Fitting a helical minibinder to a mixed hydrophobic and polar site

A binder for this site had two kinds of chemistry to satisfy: hydrophobic side chains that could be shielded from water, and loops whose charges and backbone groups would need partners if covered. The target was a bacterial protein containing a calcium/calmodulin-dependent protein kinase II association domain. All structures and binding effects here were inferred by computation, not observed in experiments.

Target sequence: MNDEKDVARTIIALERAALDRWGKGNPSGYLEISAPDVVYFDPFLERRLDGLEALTRYYETLRGKIRIDRDEFINPKVQVCGDAAVLTFNLVSQVGEAQMRWNCTEVFQRRGGRWLIIQTHWSITQHLK

Starting minibinder, 63 residues: MKDPEFPYQYILRVLGLLDDPDTEFSRAELYKLRRDFRRWAKRMPEHRYAFKQLVEMVEERLQ

Predicted starting complex, target first:
């Protein structure tokens, strides 16, 4: 019980730190906590990226080109199962006068005393009218 | 890429605007956006999927 609260706190802190660096155009916050065998989805890619090398190539095209004016990190939840943990949350990002609404799932695995992302899935929440 | 080749921030902003029901666009603006997105999809294959999704959002508003 105490271990699981500590794991959740650690993982949420890792995500908050990565989000803060991302919003300043720095993808290293995510790259530094992603496993060599990470897999990655987002809504702007037709297919899954496989491996840290591919994710790095993608994220490096974005370095310095992203500015998030503010974000809301909404209702993060961590489900712990042994050496694995699943983080889910919603995020609202303010980009100039526009808002982007995200859903995210990240699977973390403990490796060598560190929690590393082994799978990331970003989707957007569309407004249906 | 600094001019048409720095598109990610633009994609985020315009997606957010098109997704917001309170943001209004004239038909002329929608036609221009659609034309631009189609051109950029051809010029930047790495962003083609994103621009194609933006075209669909514009076409929804044109209904």
């Amino acid at each position: 019980m105490n271990d699981e609260k500590d794991v959740a706190r650690t993982i949420i802190a890792l995500e908050r730190a990565a989000l803060d660096r991302w919003g300043k155009g720095n993808p290293s916050g995510y790259l530094e906590i992603s496993a060599p065998d990470v897999v990655y989805f987002d809504p702007f890619l037709e297919r899954r990226l496989d491996g840290l090398e591919a994710l790095t190539r993608y994220y490096e095209t974005l370095r310095g080109k992203i500015r998030i004016d503010r974000d809301e990190f909404i209702n993060p939840k961590v489900q712990v199962c042994g050496d694995a943990a699943v983080l889910t949350f919603n995020l609202v990002s303010q980009v100039g006068e526009a808002q982007m609404r995200w859903n995210c799932t990240e699977v973390f695995q403990r490796r060598g005393g560190r929690w590393l992302i082994i799978q990331t899935h970003w989707s957007i929440t569309q407004h249906l009218k | 890429m600094k001019d048409p080749e720095f598109p990610y921030q633009y994609i985020l902003r315009v997606l957010g605007l098109l997704d917001d029901p309170d943001t209004e666009f004239s038909r002329a603006e929608l036609y221009k956006l659609r034309r631009d997105f189609r051109r950029w999809a051809k010029r930047m294959p790495e962003h083609r999927y994103a621009f194609k999704q933006l075209v669909e959002m514009v076409e929804e508003r044109l209904q």

The binder's first helix laid Tyr8, Ile11, Leu12 and Leu15 against target Phe44, and its third helix added Tyr49 and Ala50. Binder Gln9, Asp19 and Gln53 hydrogen-bonded to the target's backbone. A script made each candidate from the best design so far, called the parent, and substitutions were carried forward only when they improved on it.

Gly16 to Leu with Gln53 to Tyr gave a far poorer predicted binder than the start. Gly16, in the first helix, had grazed target Ala98, Gln99 and Met100, while Gln53 had hydrogen-bonded to the backbone of target Pro43. The larger side chains may have crowded the interface, but the candidate could not be placed reliably.

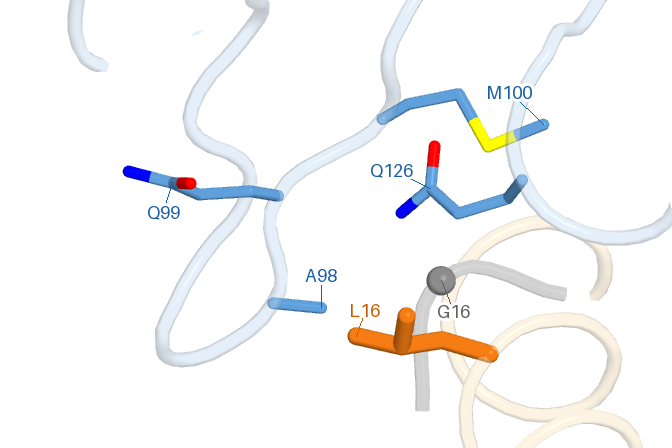
Gly16 to Leu near target Ala98, Gln99 and Met100, with the old side chain gray, the new one orange and target residues blue. Here and below, any dashes link polar atoms that lie close in one sampled model; some don't hold up in repeat predictions, and the text doesn't count them.

Phe6 to Asp with Gln9 to Ile underperformed in silico. Loop position 6 lost most of its contact with target Lys65. Ile9 rested against target Lys65 and Ile66, but its hydrocarbon side chain could not replace glutamine's hydrogen bond to the backbone of Arg67, a plausible cost.

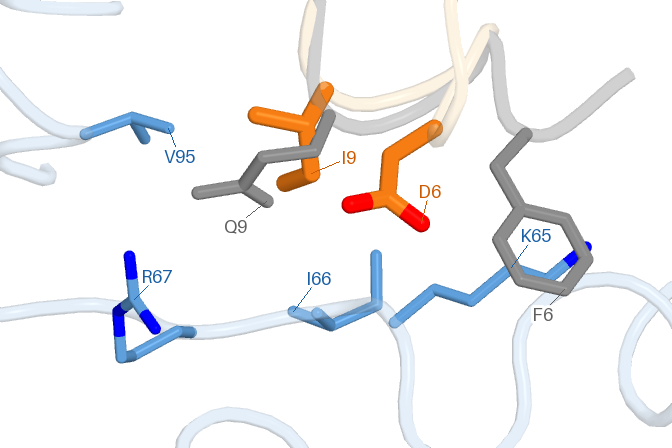
Gln9 to Ile and Phe6 to Asp beside target Lys65, Ile66 and Arg67.

Phe6 to Asp with Val58 to Ala outperformed the start in silico and became the parent. Asp6 lay against target Lys65 as phenylalanine had, and an acid may suit that positive neighbor better. Position 58, in the third helix, had no lasting target contact, though its contribution could not be separated. The result cast suspicion on Ile9 in the previous candidate.

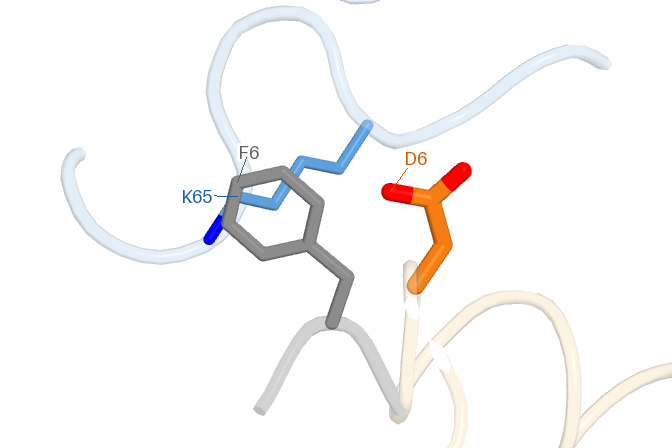
Phe6 to Asp beside target Lys65.

With Asp19 to Leu and Ala50 to Val, the candidate was a poorer predicted binder. Position 19, at the end of the first helix, traded hydrogen bonds to target His127 for contact with Ile124, while Val50 stayed on target Phe44. New salt bridges elsewhere apparently did not offset the lost bonds or the added bulk.

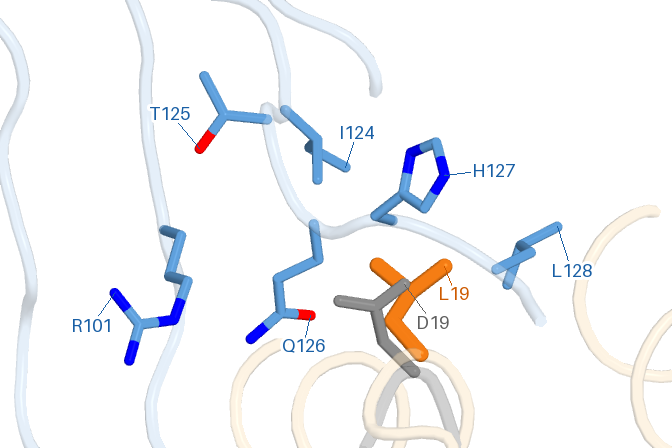
Asp19 to Leu near target Ile124, Gln126 and His127.

Leu12 to Ile and Leu17 to Arg, both in the first helix, underperformed badly in silico. Ile12 kept target Phe44, Met100 and Trp102 and added Val95, but Arg17 nearly let go of target Ala98, and binder Leu15 left Phe44. Either isoleucine's branching near the backbone or arginine's charge could have disturbed the fit.

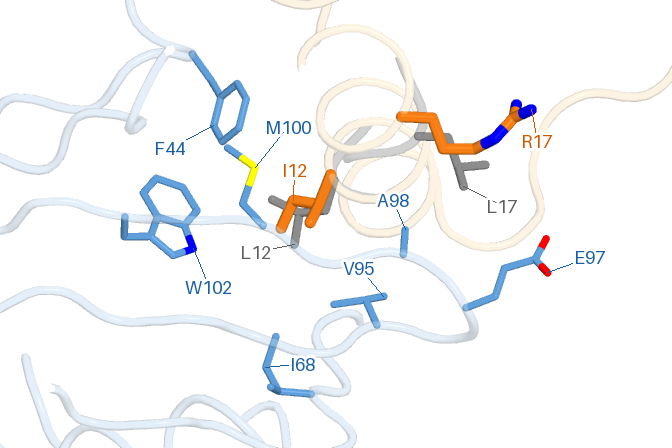
Leu12 to Ile and Leu17 to Arg with target Phe44, Ala98, Met100 and Trp102.

Changing Leu18 to Phe and Asp19 to Asn left predicted binding about the same, so the parent stayed. Position 18 had no consistent target contact in either form. Asn19 still hydrogen-bonded to target His127 and added bonds to Arg101 and Thr125, with no evident net benefit.

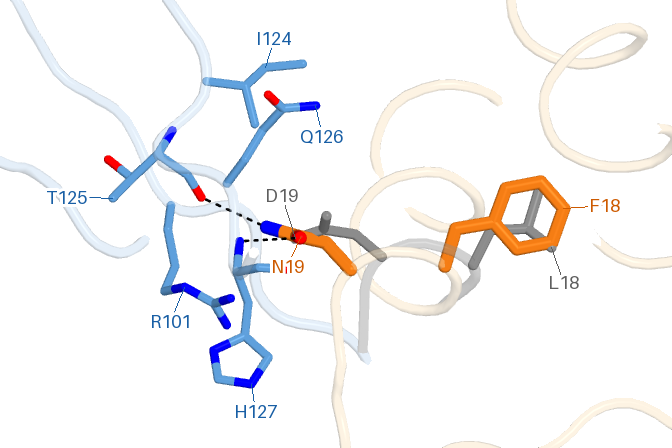
Asp19 to Asn and Leu18 to Phe with target Arg101, Thr125 and His127.

Gln9 to Lys with Ala50 to Thr produced a much poorer predicted binder. No trustworthy arrangement of the complex emerged, leaving only the parent's contacts as clues. Lysine would have brought a positive charge toward target Arg67, and threonine a bulkier, polar group toward target Phe44.

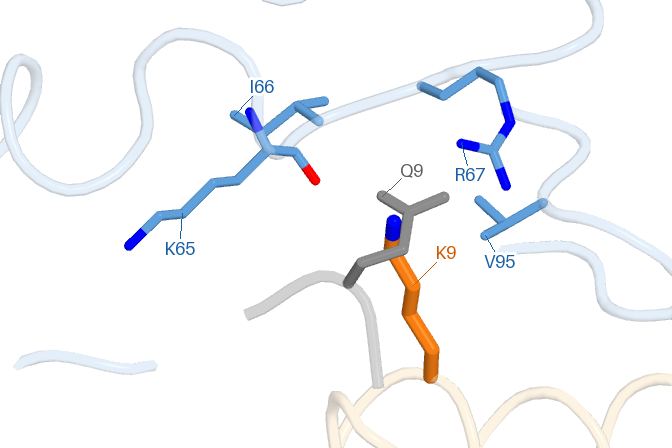
Gln9 to Lys, overlaid on the parent's pose, near target Lys65, Ile66 and Arg67.

The candidate carrying Gln9 to Phe and Asp19 to Thr underperformed in silico. Phe9 lay against target Arg67 and Val95 but lacked glutamine's bond to the backbone, and Thr19 bonded to target Gln126 instead of His127. The new packing seemed a poor exchange for the original polar contacts.

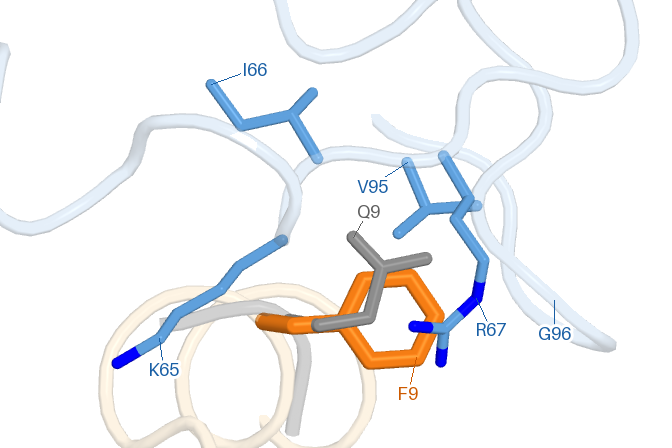
Gln9 to Phe beside target Arg67 and Val95.

Asp6 to Asn with Leu15 to His made a better predicted binder, and both were carried forward. Asn6 added a hydrogen bond to the backbone of target Lys65, while His15 offered a flat ring to leucine's former partners, target Phe44, Met100 and Ile124. Binder Arg13 also gained a salt bridge to target Glu97, and Gln53 regained its bond to target Pro43. Either substitution could have been responsible.

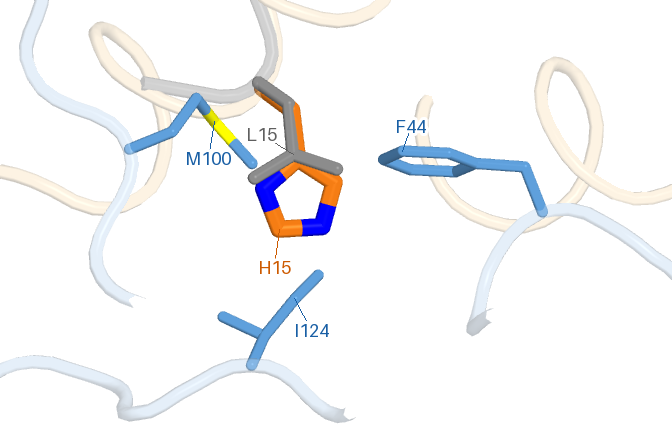
Leu15 to His among target Phe44, Met100 and Ile124.

Together, Arg13 to Lys and Gln53 to Trp underperformed the new parent in silico. Despite keeping its charge, Lys13 in the first helix lost the salt bridge to target Glu97 and met Ala98 instead. Trp53 covered target Pro43, Phe44 and Ile124 but gave up the backbone hydrogen bond, and binder Tyr8 slipped off Phe44.

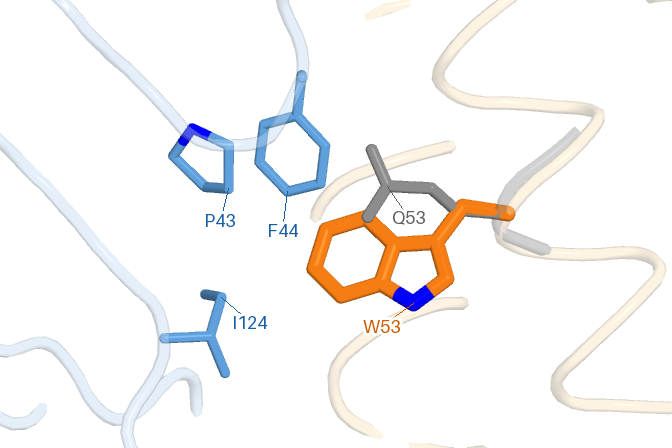
Gln53 to Trp with target Pro43, Phe44 and Ile124.

Gln9 to Glu with Leu12 to Tyr was a far poorer predicted binder. Glu9 lost the bond to target Arg67, and Tyr12 reached beyond leucine's hydrophobic contacts to bond with the backbone of target Arg101. The binder shifted, breaking its salt bridge to Glu97, which suggested that tyrosine was too large for the original fit.

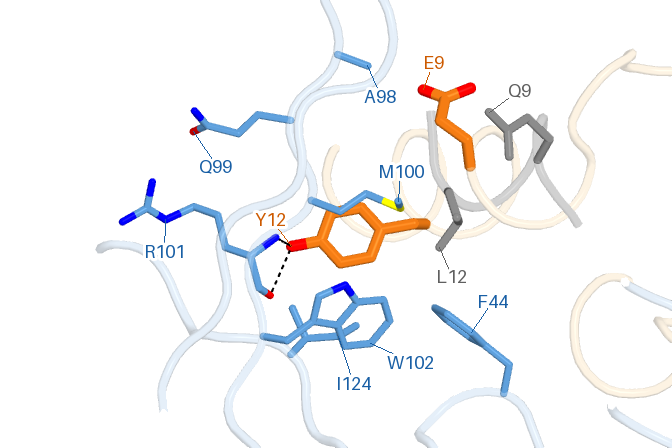
Leu12 to Tyr and Gln9 to Glu with target Phe44, Met100, Arg101 and Trp102.

Arg13 to Tyr and Asp19 to Met roughly matched the parent in silico and were not kept. Tyr13 replaced the salt bridge to target Glu97 with a hydrogen bond and also touched Val95 and Ala98. Met19 exchanged the bond to target His127 for contact with Gln126. Gains and losses may have cancelled.

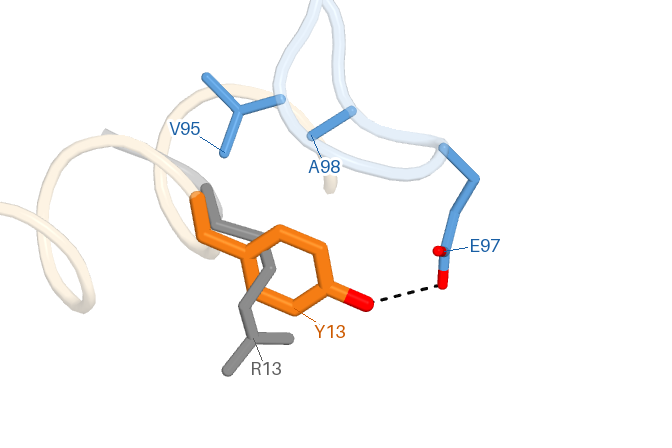
Arg13 to Tyr beside target Val95, Glu97 and Ala98.

Substituting Leu12 to Lys and Asp19 to Glu made the candidate underperform by a wide margin in silico. Lys12 kept target Phe44 but lost Val95, Met100 and Trp102, and the binder moved. Glu19 bonded more extensively to target His127, so the likelier culprit was a charge in leucine's hydrophobic surroundings.

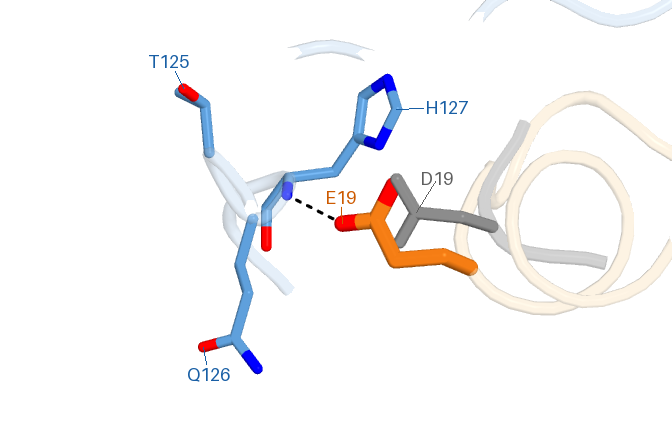
Asp19 to Glu near target Thr125, Gln126 and His127.

Asn6 to Ile with Leu17 to Met yielded a much poorer predicted binder. Ile6 still touched target Lys65 but lost the hydrogen bond, and Met17 did not hold leucine's contacts with target Glu97 and Ala98. Binder Arg13 lost its salt bridge too, suggesting that the first helix had loosened along its length.

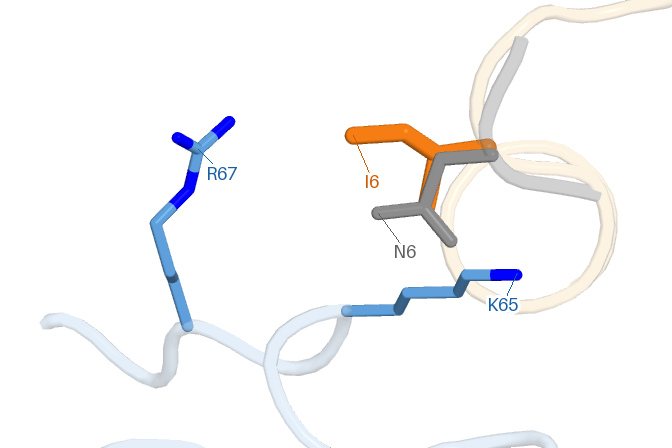
Asn6 to Ile beside target Lys65 and Arg67.

The pairing of Leu12 to Glu and Arg13 to Trp underperformed severely in silico. Glu12 retained target Met100 and Trp102 but lost Phe44 and Val95, while Trp13 left target Glu97 for Ala98. As with lysine, stripping water from a charge at position 12 was probably costly.

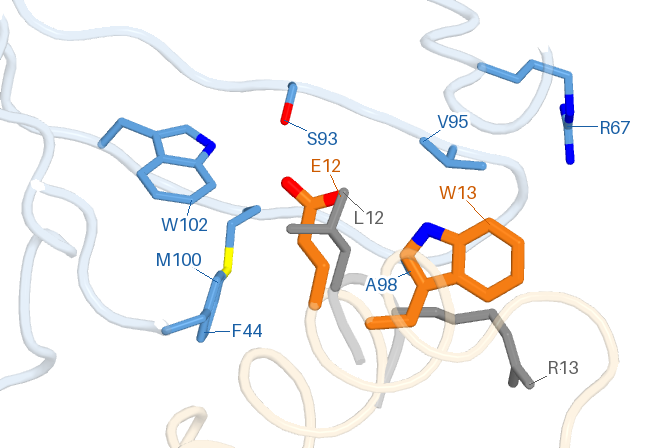
Leu12 to Glu and Arg13 to Trp with target Phe44, Ala98, Met100 and Trp102.

After Asn6 to Asp and Asp19 to Asn, predicted binding was essentially unchanged, and the parent was retained. Asp6 stayed against target Lys65 without the backbone bond, and Asn19 only brushed target Ile124, Thr125 and His127. Neither lost hydrogen bond seemed essential, which indirectly pointed to His15 as the source of the earlier gain.

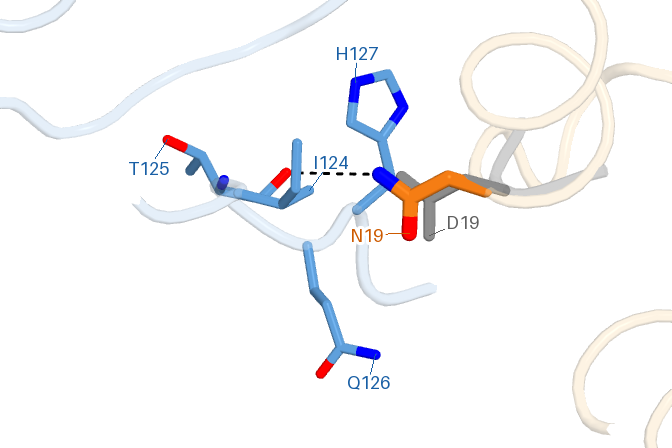
Asp19 to Asn near target Ile124, Thr125 and His127.

The candidate with His15 to Trp and Ala28 to Ser outperformed the parent in silico and replaced it. Trp15 met the same target residues, Phe44, Met100 and Ile124, and its broader ring probably covered them more fully. Position 28, in the second helix, made no regular target contact, so tryptophan was the likelier contributor, though it was not tested alone.

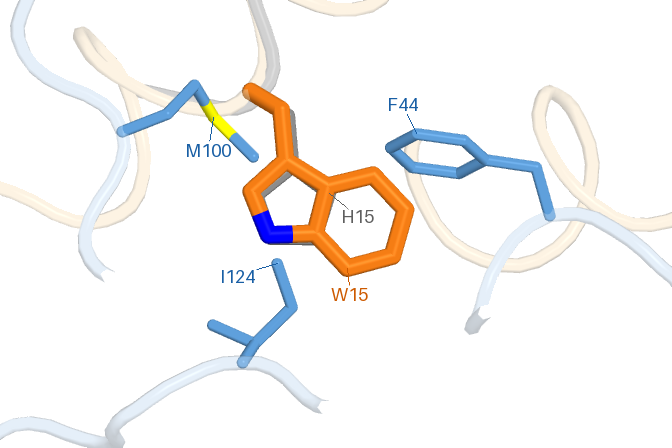
His15 to Trp among target Phe44, Met100 and Ile124.

Trp15 to Leu with Tyr49 to Met gave a far poorer predicted binder. Leu15 kept the same partners with a smaller surface. Tyr49 had spanned target Phe44, Leu45 and Glu46, whereas methionine reached only Glu46. Removing both aromatic side chains probably left Phe44 less well enclosed.

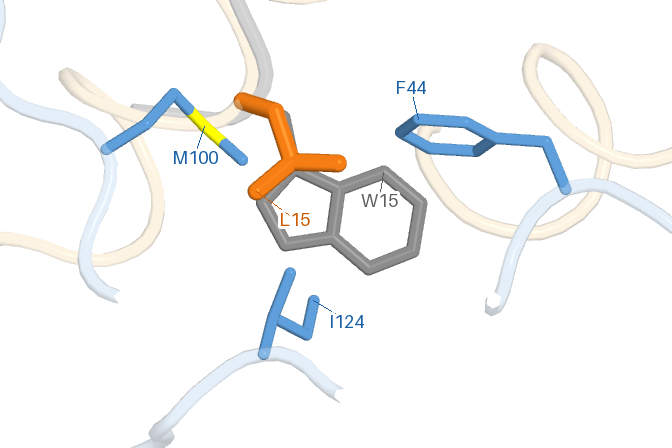
Trp15 to Leu among target Phe44, Met100 and Ile124.

Trp15 to His, combined with Met44 to Phe in a binder loop, underperformed in silico. His15 preserved the contacts with target Phe44, Met100 and Ile124, and binder position 44 had no persistent target contact before or after. Binder Glu60 lost a salt bridge to target Lys129. The result was consistent with a preference for the larger ring at position 15.

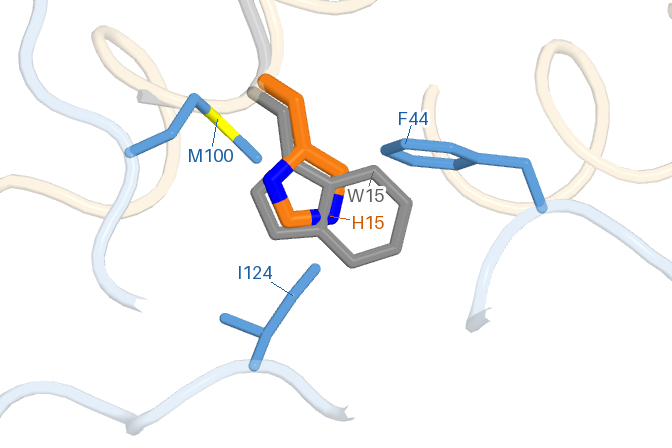
Trp15 to His among target Phe44, Met100 and Ile124.

The best design overall was the candidate that introduced Trp15 and Ser28. It was a far better predicted binder than the start, with a confidently modelled interface, and differed from it by Phe6 to Asn, Leu15 to Trp, Ala28 to Ser and Val58 to Ala.

Final sequence: MKDPENPYQYILRVWGLLDDPDTEFSRSELYKLRRDFRRWAKRMPEHRYAFKQLVEMAEERLQ

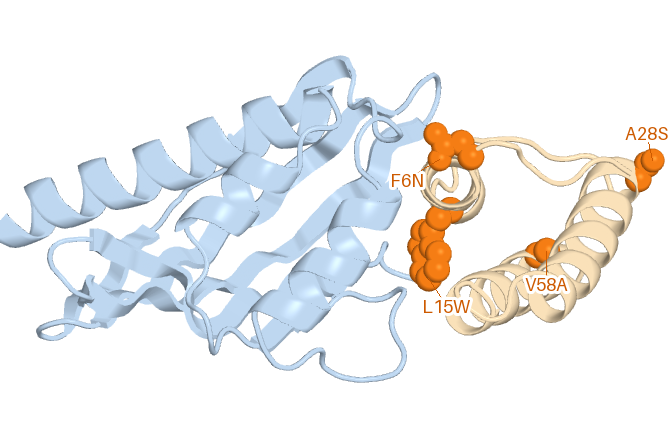
The final complex, with the target pale blue, the binder pale orange and side chains that differ from the start as orange spheres.

The predictions favored a hydrophobic center built around target Phe44, Met100, Trp102 and Ile124. On the binder, that meant leucine at position 12, a broad aromatic ring at 15 and tyrosine at 49, with Tyr8, Ile11 and a small Ala50 completing the enclosure of Phe44. Around it, they favored polar partners: asparagine or aspartate at 6 beside target Lys65, glutamines at 9 and 53 for the backbones of target Arg67 and Pro43, and arginine or tyrosine at 13 to bond with target Glu97. Binder Leu17 was best left against target Ala98, while position 19 was more forgiving.

Because substitutions came in pairs, these preferences remained inferences. The changes to avoid, as the predictions had it, were charge or altered shape at binder position 12, replacements for Gln9 or Leu17, added bulk at 16, 50 or 53, and loss of aromatic cover over target Phe44.